Target, a four helix bundle protein from Flavobacteriaceae: MRDFRKLDIWKNGIELVKQIYQLSNKLPSEEKFGLRSQITRAAVSVPSNIAEGCSRNSEVEFKRFLEIAIGSLFEVETQLIIVQELKFIEE

Starting binder, a nanobody (VHH): QLQLVESGGGLVQAGGSMRLSCAASRNIIFDFMGWHRQAPGKQRELVAKIIFASTSYADSVKGRFTISRDNTKNTVYLQMNSLKVEDTAVYYCAALEIGSLRTYWGQGTQVTVSS

Structure prediction before any mutation:
Amino acid sequence: MRDFRKLDIWKNGIELVKQIYQLSNKLPSEEKFGLRSQITRAAVSVPSNIAEGCSRNSEVEFKRFLEIAIGSLFEVETQLIIVQELKFIEE
Amino acid sequence: QLQLVESGGGLVQAGGSMRLSCAASRNIIFDFMGWHRQAPGKQRELVAKIIFASTSYADSVKGRFTISRDNTKNTVYLQMNSLKVEDTAVYYCAALEIGSLRTYWGQGTQVTVSS
Repeated sequence: MRDFRKLDIWKNGIELVKQIYQLSNKLPSEEKFGLRSQITRAAVSVPSNIAEGCSRNSEVEFKRFLEIAIGSLFEVETQLIIVQELKFIEE
Repeated sequence: QLQLVESGGGLVQAGGSMRLSCAASRNIIFDFMGWHRQAPGKQRELVAKIIFASTSYADSVKGRFTISRDNTKNTVYLQMNSLKVEDTAVYYCAALEIGSLRTYWGQGTQVTVSS
């Protein structure tokens, strides 16, 4: 078992969540239950899955949760590209 | 590896202005960029953050400092106005890279505000 609080990837995941919540408040109000909801959920999943992986005793299980977290990271990245392409927030 | 290089620091009198630059080794459009500072004997603290046009500032610098970016130059700036002696610190550029979830730091640039 790992102490997730010592992992840089977990700490950076928490910072990602903070920044995504701040950014999401700038999205158009029409996206409150659309993109805003999706991107905040995806961002929270990143450090959550890292922490859950740390509770496991096996490397296979730990890696499985890290893969889920990476999937959520790619989801967040894609959603930021969508924000840019649709001009939901000024550059 | 993303590399960050700060410049523009130095000595300035209180009430003066200074602009710091942070040059990145690749485009930073989707990175969460920020400026941090560390005064002697103190912990490093966040000064300002920027992603797209969205900015935020520490309370101690609001109204005096402005963070901005030029994506064509892969550069982030910190315009510091109305400088105070307590702004004396080493200023660091930071980037949170989404795809890797890694934070990259520059080497830092000294800002010294004399009374």

The site is mostly helical. Residues are numbered sequentially along each chain, not by an antibody scheme. In the binder's CDR1, Phe30 and Phe32 cover a largely hydrophobic patch around target Ile20, Leu80 and Ile81. CDR2 reaches from target Glu15 and Lys26 to the loop bearing Glu90 and Glu91, while CDR3 gathers around target Asn12, Leu16 and Leu73.

All structures and outcomes here are computed predictions, with no binding measurements behind them. Each trial mutates the running best, initially the starting binder, and is compared with it.

Trial 1 makes F32W, and the modelled interface deteriorates sharply. Binder Phe32 rests against target Gln19, Ile20 and Leu80, whereas the tryptophan variant cannot be placed reliably. The larger indole may not fit between these helices.

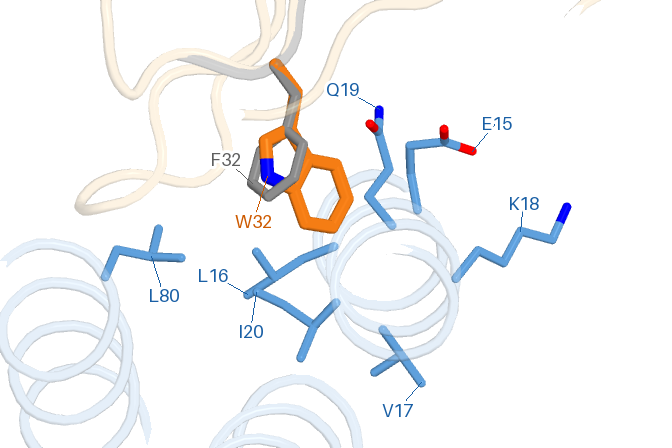
F32W laid onto the earlier pose, with the old side chain gray, the new one orange and target residues, including Gln19, Ile20 and Leu80, blue. Only one of the repeated predictions is pictured each time, with dashes for its possible hydrogen bonds; the discussion ignores those that don't recur across predictions.

With F32Y/G99Y in trial 2, the modelled interface again deteriorates badly. One mutation adds a hydroxyl to the packed ring at binder position 32. The other puts a large ring where Gly99 only grazed target Leu73, Phe74 and Glu77. No dependable pose emerges, and either change could be responsible.

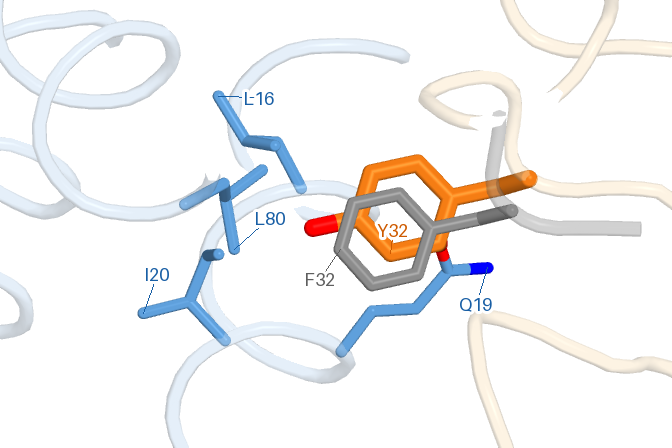
F32Y beside target Leu16, Gln19, Ile20 and Leu80.

Trial 3, F52Y/A53G, leaves the modelled interface essentially unchanged. Binder Tyr52 keeps target Val83 and Gln84 but trades Leu23 for Ile89 and Glu91, while Gly53 loses alanine's packing and its backbone hydrogen bond to target Glu90. Elsewhere, binder Ser54 and Asn71 gain hydrogen bonds to target Gln22 and Glu91, and binder Ile98 leaves target Glu77. Gains and losses seem to cancel, and the pair is not kept.

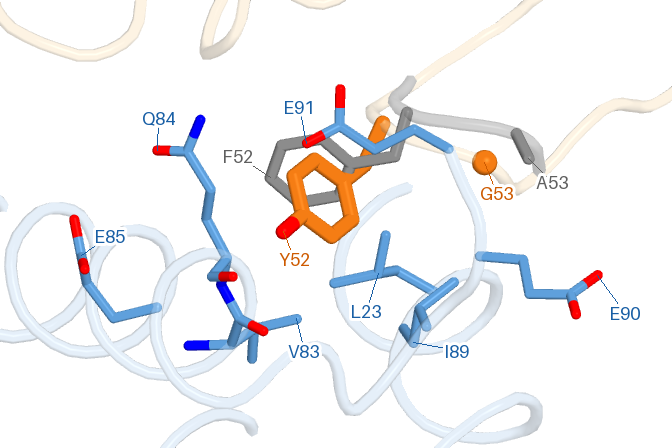
F52Y/A53G among target Leu23, Val83, Gln84, Ile89, Glu90 and Glu91.

Trial 4 takes F32Y alone, and the modelled interface holds level. The binder docks differently, however, with Tyr32 against target Gln84 instead of Gln19, Ile20 and Leu80. The mutation is not retained, but it suggests that G99Y contributed to the loss in trial 2.

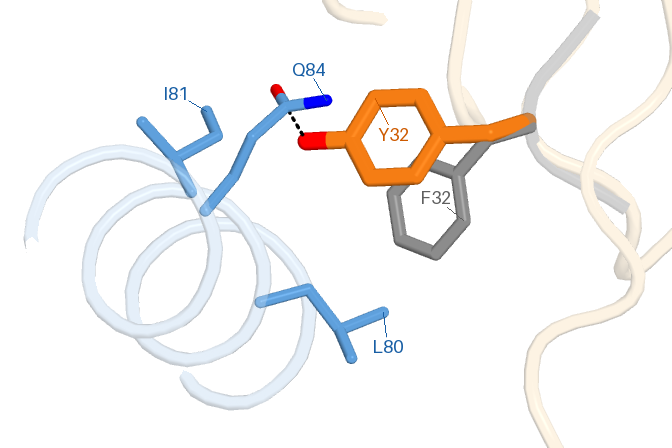
F32Y near target Leu80, Ile81 and Gln84, with the old binder laid onto the new pose.

In trial 5, I98Y makes the modelled interface deteriorate steeply. Binder Ile98 lies against target Glu77, and with tyrosine there the complex has no convincing arrangement. A long, rigid ring may suit this spot less well than a compact aliphatic group.

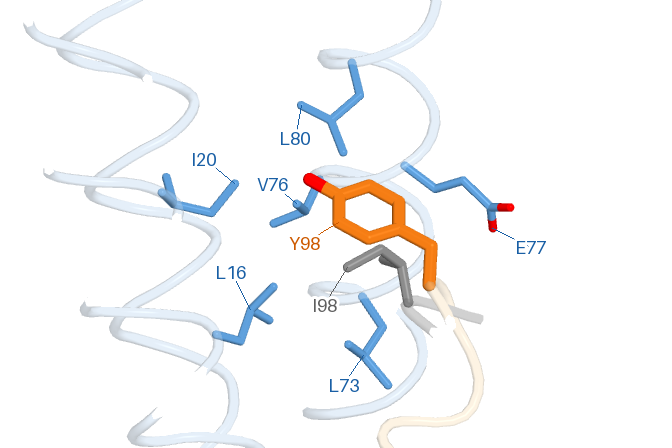
I98Y laid onto the earlier pose, near target Leu73, Glu77 and Leu80.

Trial 6 combines F32Y/S56E, and the modelled interface deteriorates greatly, leaving the docking uncertain. Binder Ser56 had only brushed target Gln22. Since F32Y alone was neutral, the longer, charged Glu56 is the likely burden, at least alongside Tyr32.

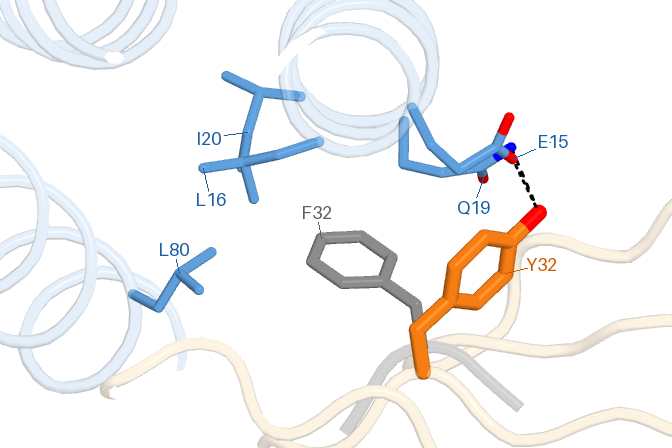
F32Y with target Glu15, Leu16, Gln19, Ile20 and Leu80.

Under F30N/F32N, trial 7, the modelled interface deteriorates severely. Binder Phe30 had covered target Leu80, Ile81 and Gln84, next to the patch under Phe32. Small polar amides probably cannot replace that nonpolar surface, and no reliable pose remains. The two positions' shares cannot be separated.

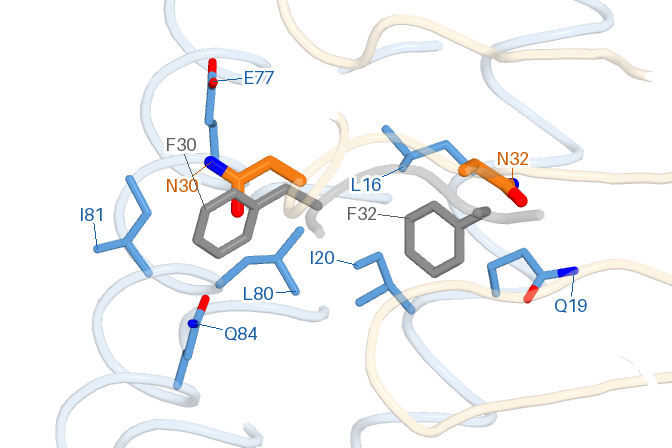
F30N/F32N facing target Gln19, Ile20, Leu80, Ile81 and Gln84.

Trial 8 makes K49E, and the modelled interface improves. Binder Lys49 had a salt bridge with target Glu15 and a hydrogen bond to Gln22. Glu49 gives up both and leans on target Gln19, while binder Ser56 takes up a hydrogen bond to target Gln22. Placing a negative charge near Glu15 would normally be unfavorable, so the contacts do not fully explain the gain. K49E enters the running best.

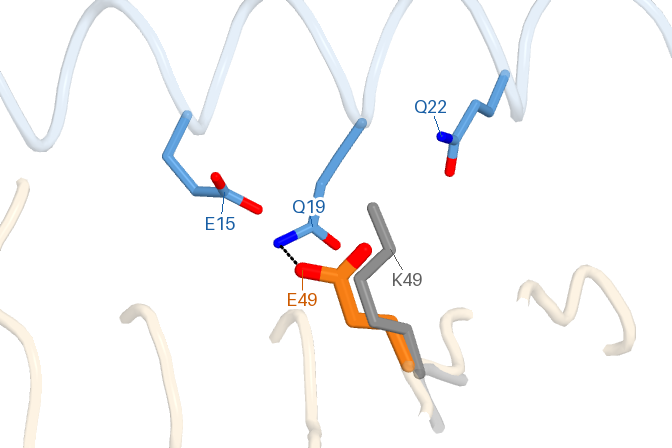
K49E beside target Glu15, Gln19 and Gln22.

F52N/G99Y follows in trial 9, where the modelled interface deteriorates sharply. In the running best, Phe52 sits against target Leu80, Val83 and Gln84, but the variant has no trustworthy placement. Lost hydrophobic packing, crowding by binder Tyr99, or both could account for this.

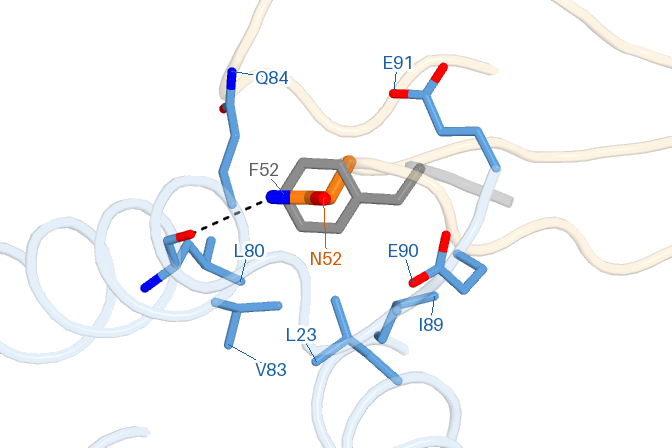
F52N near target Leu23, Leu80, Val83 and Gln84.

With D31S/F52L in trial 10, the modelled interface improves. Binder position 31 has no steady target contact before or after. Leu52 releases target Leu80 but keeps Val83 and Gln84, so that packing does not require a ring. Binder Phe32 gains target Leu16, and binder Ala53 gains target Ile89 while losing its backbone bond to Glu90. Binder Phe30 and Glu49 slip off target Gln84 and Gln19, respectively. Both mutations carry forward, and neither can be credited alone.

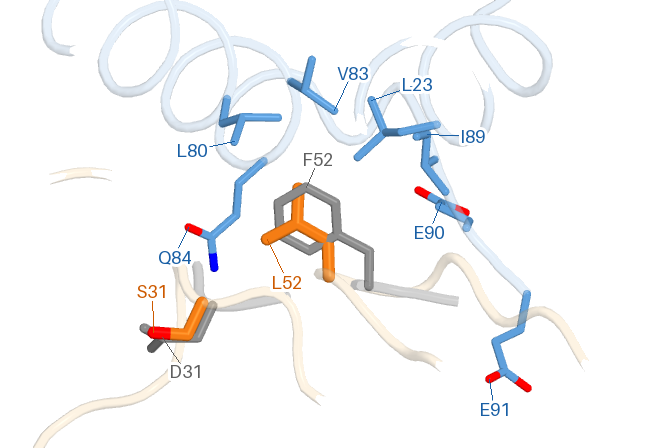
D31S/F52L with target Leu80, Val83, Gln84 and Ile89.

Trial 11 introduces I29Q/S56G, and the modelled interface improves further. Binder Ile29 scarcely reached target Gln84, but the amide of Gln29 hydrogen-bonds to it, and binder Phe30 regains its packing there. Binder Ser56, by now only skimming target Gln22, becomes a glycine with no lasting contact. The new hydrogen bond is a plausible cause, though it is not isolated. Both mutations join the running best.

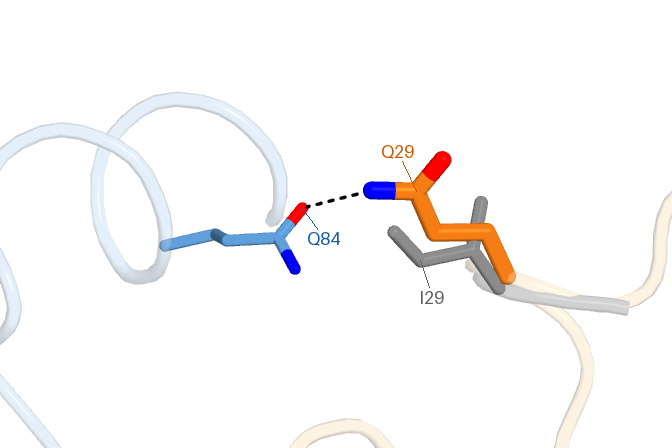
I29Q next to target Gln84.

In trial 12, A53L/L96F, the modelled interface deteriorates heavily. Binder Leu53 keeps target Ile89 and Glu91 and adds Glu90. Binder Phe96 keeps target Asn12 and Leu16 but loses Glu15, and the hydrogen bond from binder Thr103 to target Asn12 disappears. Binder Glu49 no longer sits close to target Glu15, but any relief from repulsion is evidently not enough.

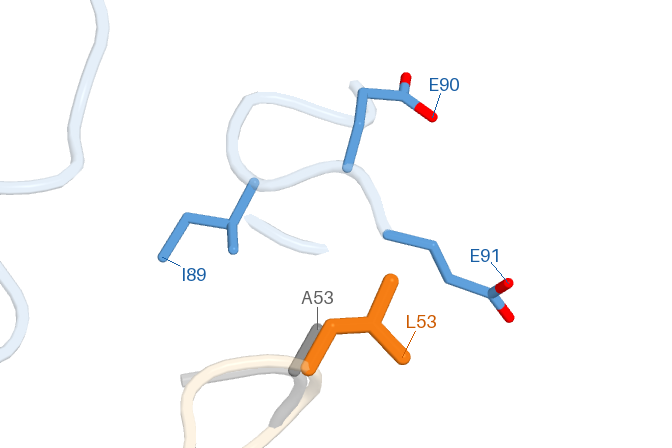
A53L against target Ile89, Glu90 and Glu91.

Trial 13 makes S54T/L96G, and the modelled interface deteriorates drastically, with no credible pose. Glycine removes the side chain that lay across target Asn12, Glu15 and Leu16, and may loosen CDR3. Threonine adds a methyl group where binder Ser54 hydrogen-bonded to target Lys26. Either could matter.

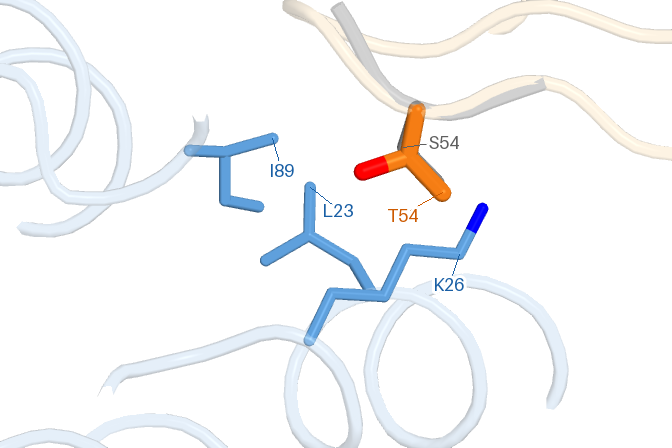
S54T laid onto the earlier pose, near target Leu23, Lys26 and Ile89.

F32W returns in trial 14 on the updated running best, and the modelled interface deteriorates sharply once more. Where binder Phe32 touches target Leu16, Gln19 and Ile20, tryptophan keeps only Gln19. Binder Ile98 gains target Leu80, but binder Thr103 loses its bond to target Asn12. The bigger ring appears to reach less of the hydrophobic surface.

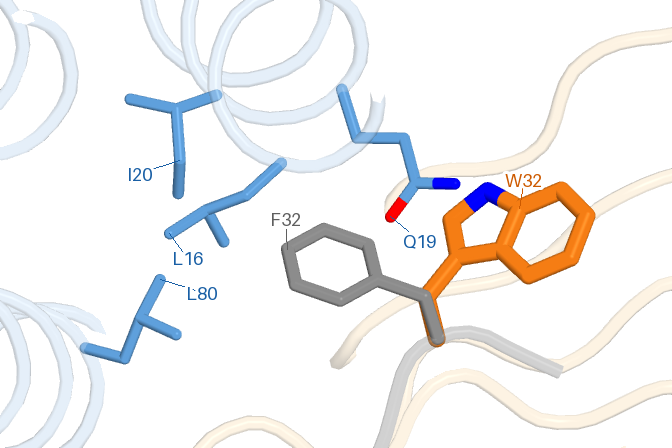
F32W among target Leu16, Gln19, Ile20 and Leu80.

With L96F alone in trial 15, the modelled interface stays about the same, and the mutation is not kept. As in trial 12, binder Phe96 holds target Asn12 and Leu16 without Glu15, and both the Thr103 hydrogen bond and the like-charge pairing vanish. Binder Ile98 gains target Val76, while binder Phe32 loses target Leu16. The comparison points to A53L as the liability in trial 12, at least together with Phe96, although its contacts do not show why.

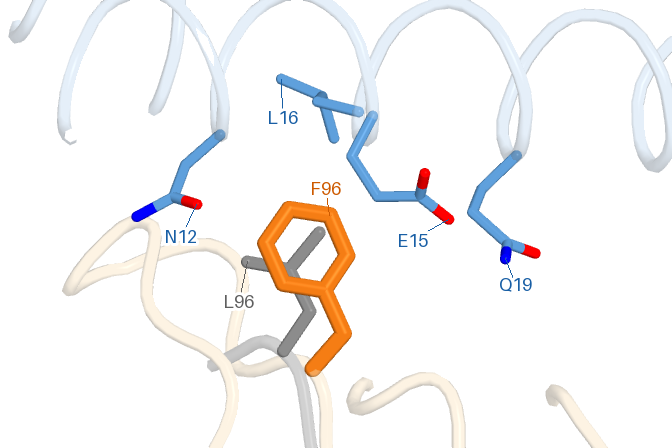
L96F beside target Asn12, Glu15, Leu16 and Gln19.

Trial 16 brings F30M/L101E, and the modelled interface deteriorates severely. Binder Leu101 had nestled against target Asn12, Gly13, Leu16 and Leu73, its backbone hydrogen-bonded to Asn12. Burying a carboxylate there is probably costly, and flexible Met30 may cover target Leu80 and Ile81 less well than a ring. Without a reliable pose, both explanations remain tentative.

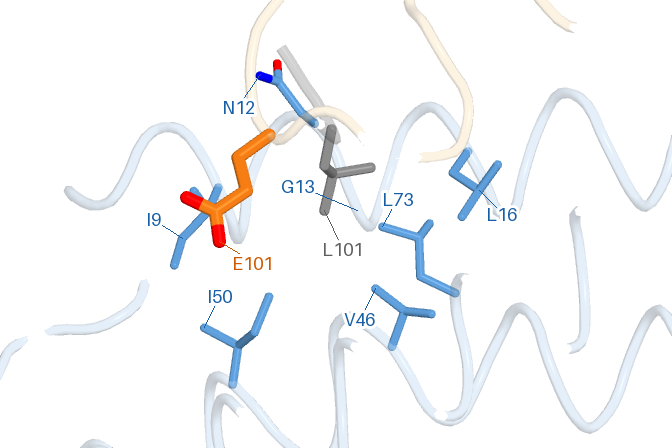
L101E laid onto the earlier pose, near target Asn12, Gly13, Leu16 and Leu73.

In trial 17, A53N/S54W, the modelled interface deteriorates greatly. Binder Asn53 hydrogen-bonds to the backbone of target Ile89 and still touches Glu91, while binder Trp54 spreads over target Gln22, Leu23 and Lys26. However, Lys26 loses its hydrogen bonds to binder Ser54 and the Thr55 backbone, which may outweigh the added contacts.

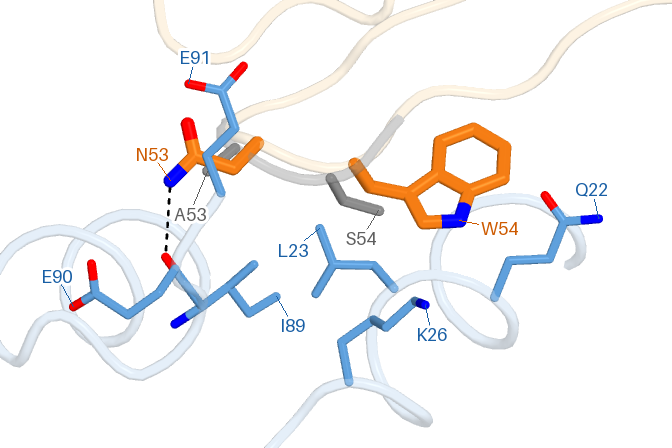
A53N/S54W with target Gln22, Leu23, Lys26, Ile89 and Glu91.

The best design overall carries I29Q/D31S/K49E/F52L/S56G. Its modelled interface is greatly improved over the start and is predicted with moderate confidence.

Its sequence: QLQLVESGGGLVQAGGSMRLSCAASRNIQFSFMGWHRQAPGKQRELVAEIILASTGYADSVKGRFTISRDNTKNTVYLQMNSLKVEDTAVYYCAALEIGSLRTYWGQGTQVTVSS

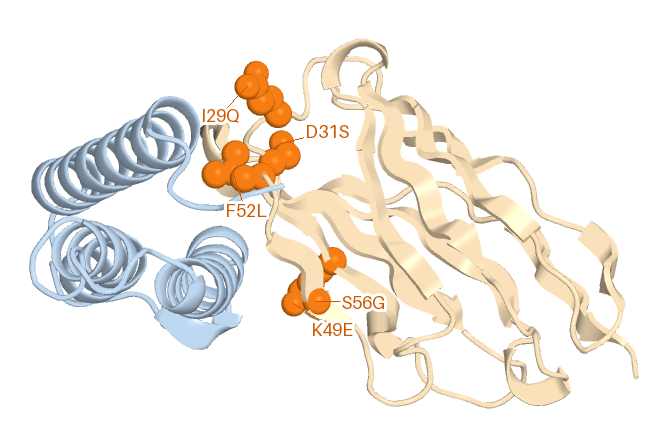
The whole final complex, with the target pale blue, the binder pale orange and side chains that differ from the start as orange spheres.

Against this target, the predictions favor a binder with closely fitted hydrophobic side chains. These are Phe30 on target Leu80 and Ile81, Phe32 on Leu16 and Ile20, Leu52 on Val83, and Leu96, Ile98 and Leu101 around Leu16 and Leu73. Phenylalanine is tolerated at binder position 96. Around this core, the favored design has hydrogen bonds from Gln29 to target Gln84, from Ser54 and the Thr55 backbone to target Lys26, and from Thr103 and the Leu101 backbone to target Asn12. The predictions also prefer a small residue at binder position 53 and, for unclear reasons, glutamate over lysine at 49.

They disfavor tryptophan at binder position 32 and tyrosine at 98. On the weaker evidence of paired mutations, they also argue against polar or charged replacements in the hydrophobic core, glycine at 96, glutamate at 56, and added bulk at 53, 54 or 99.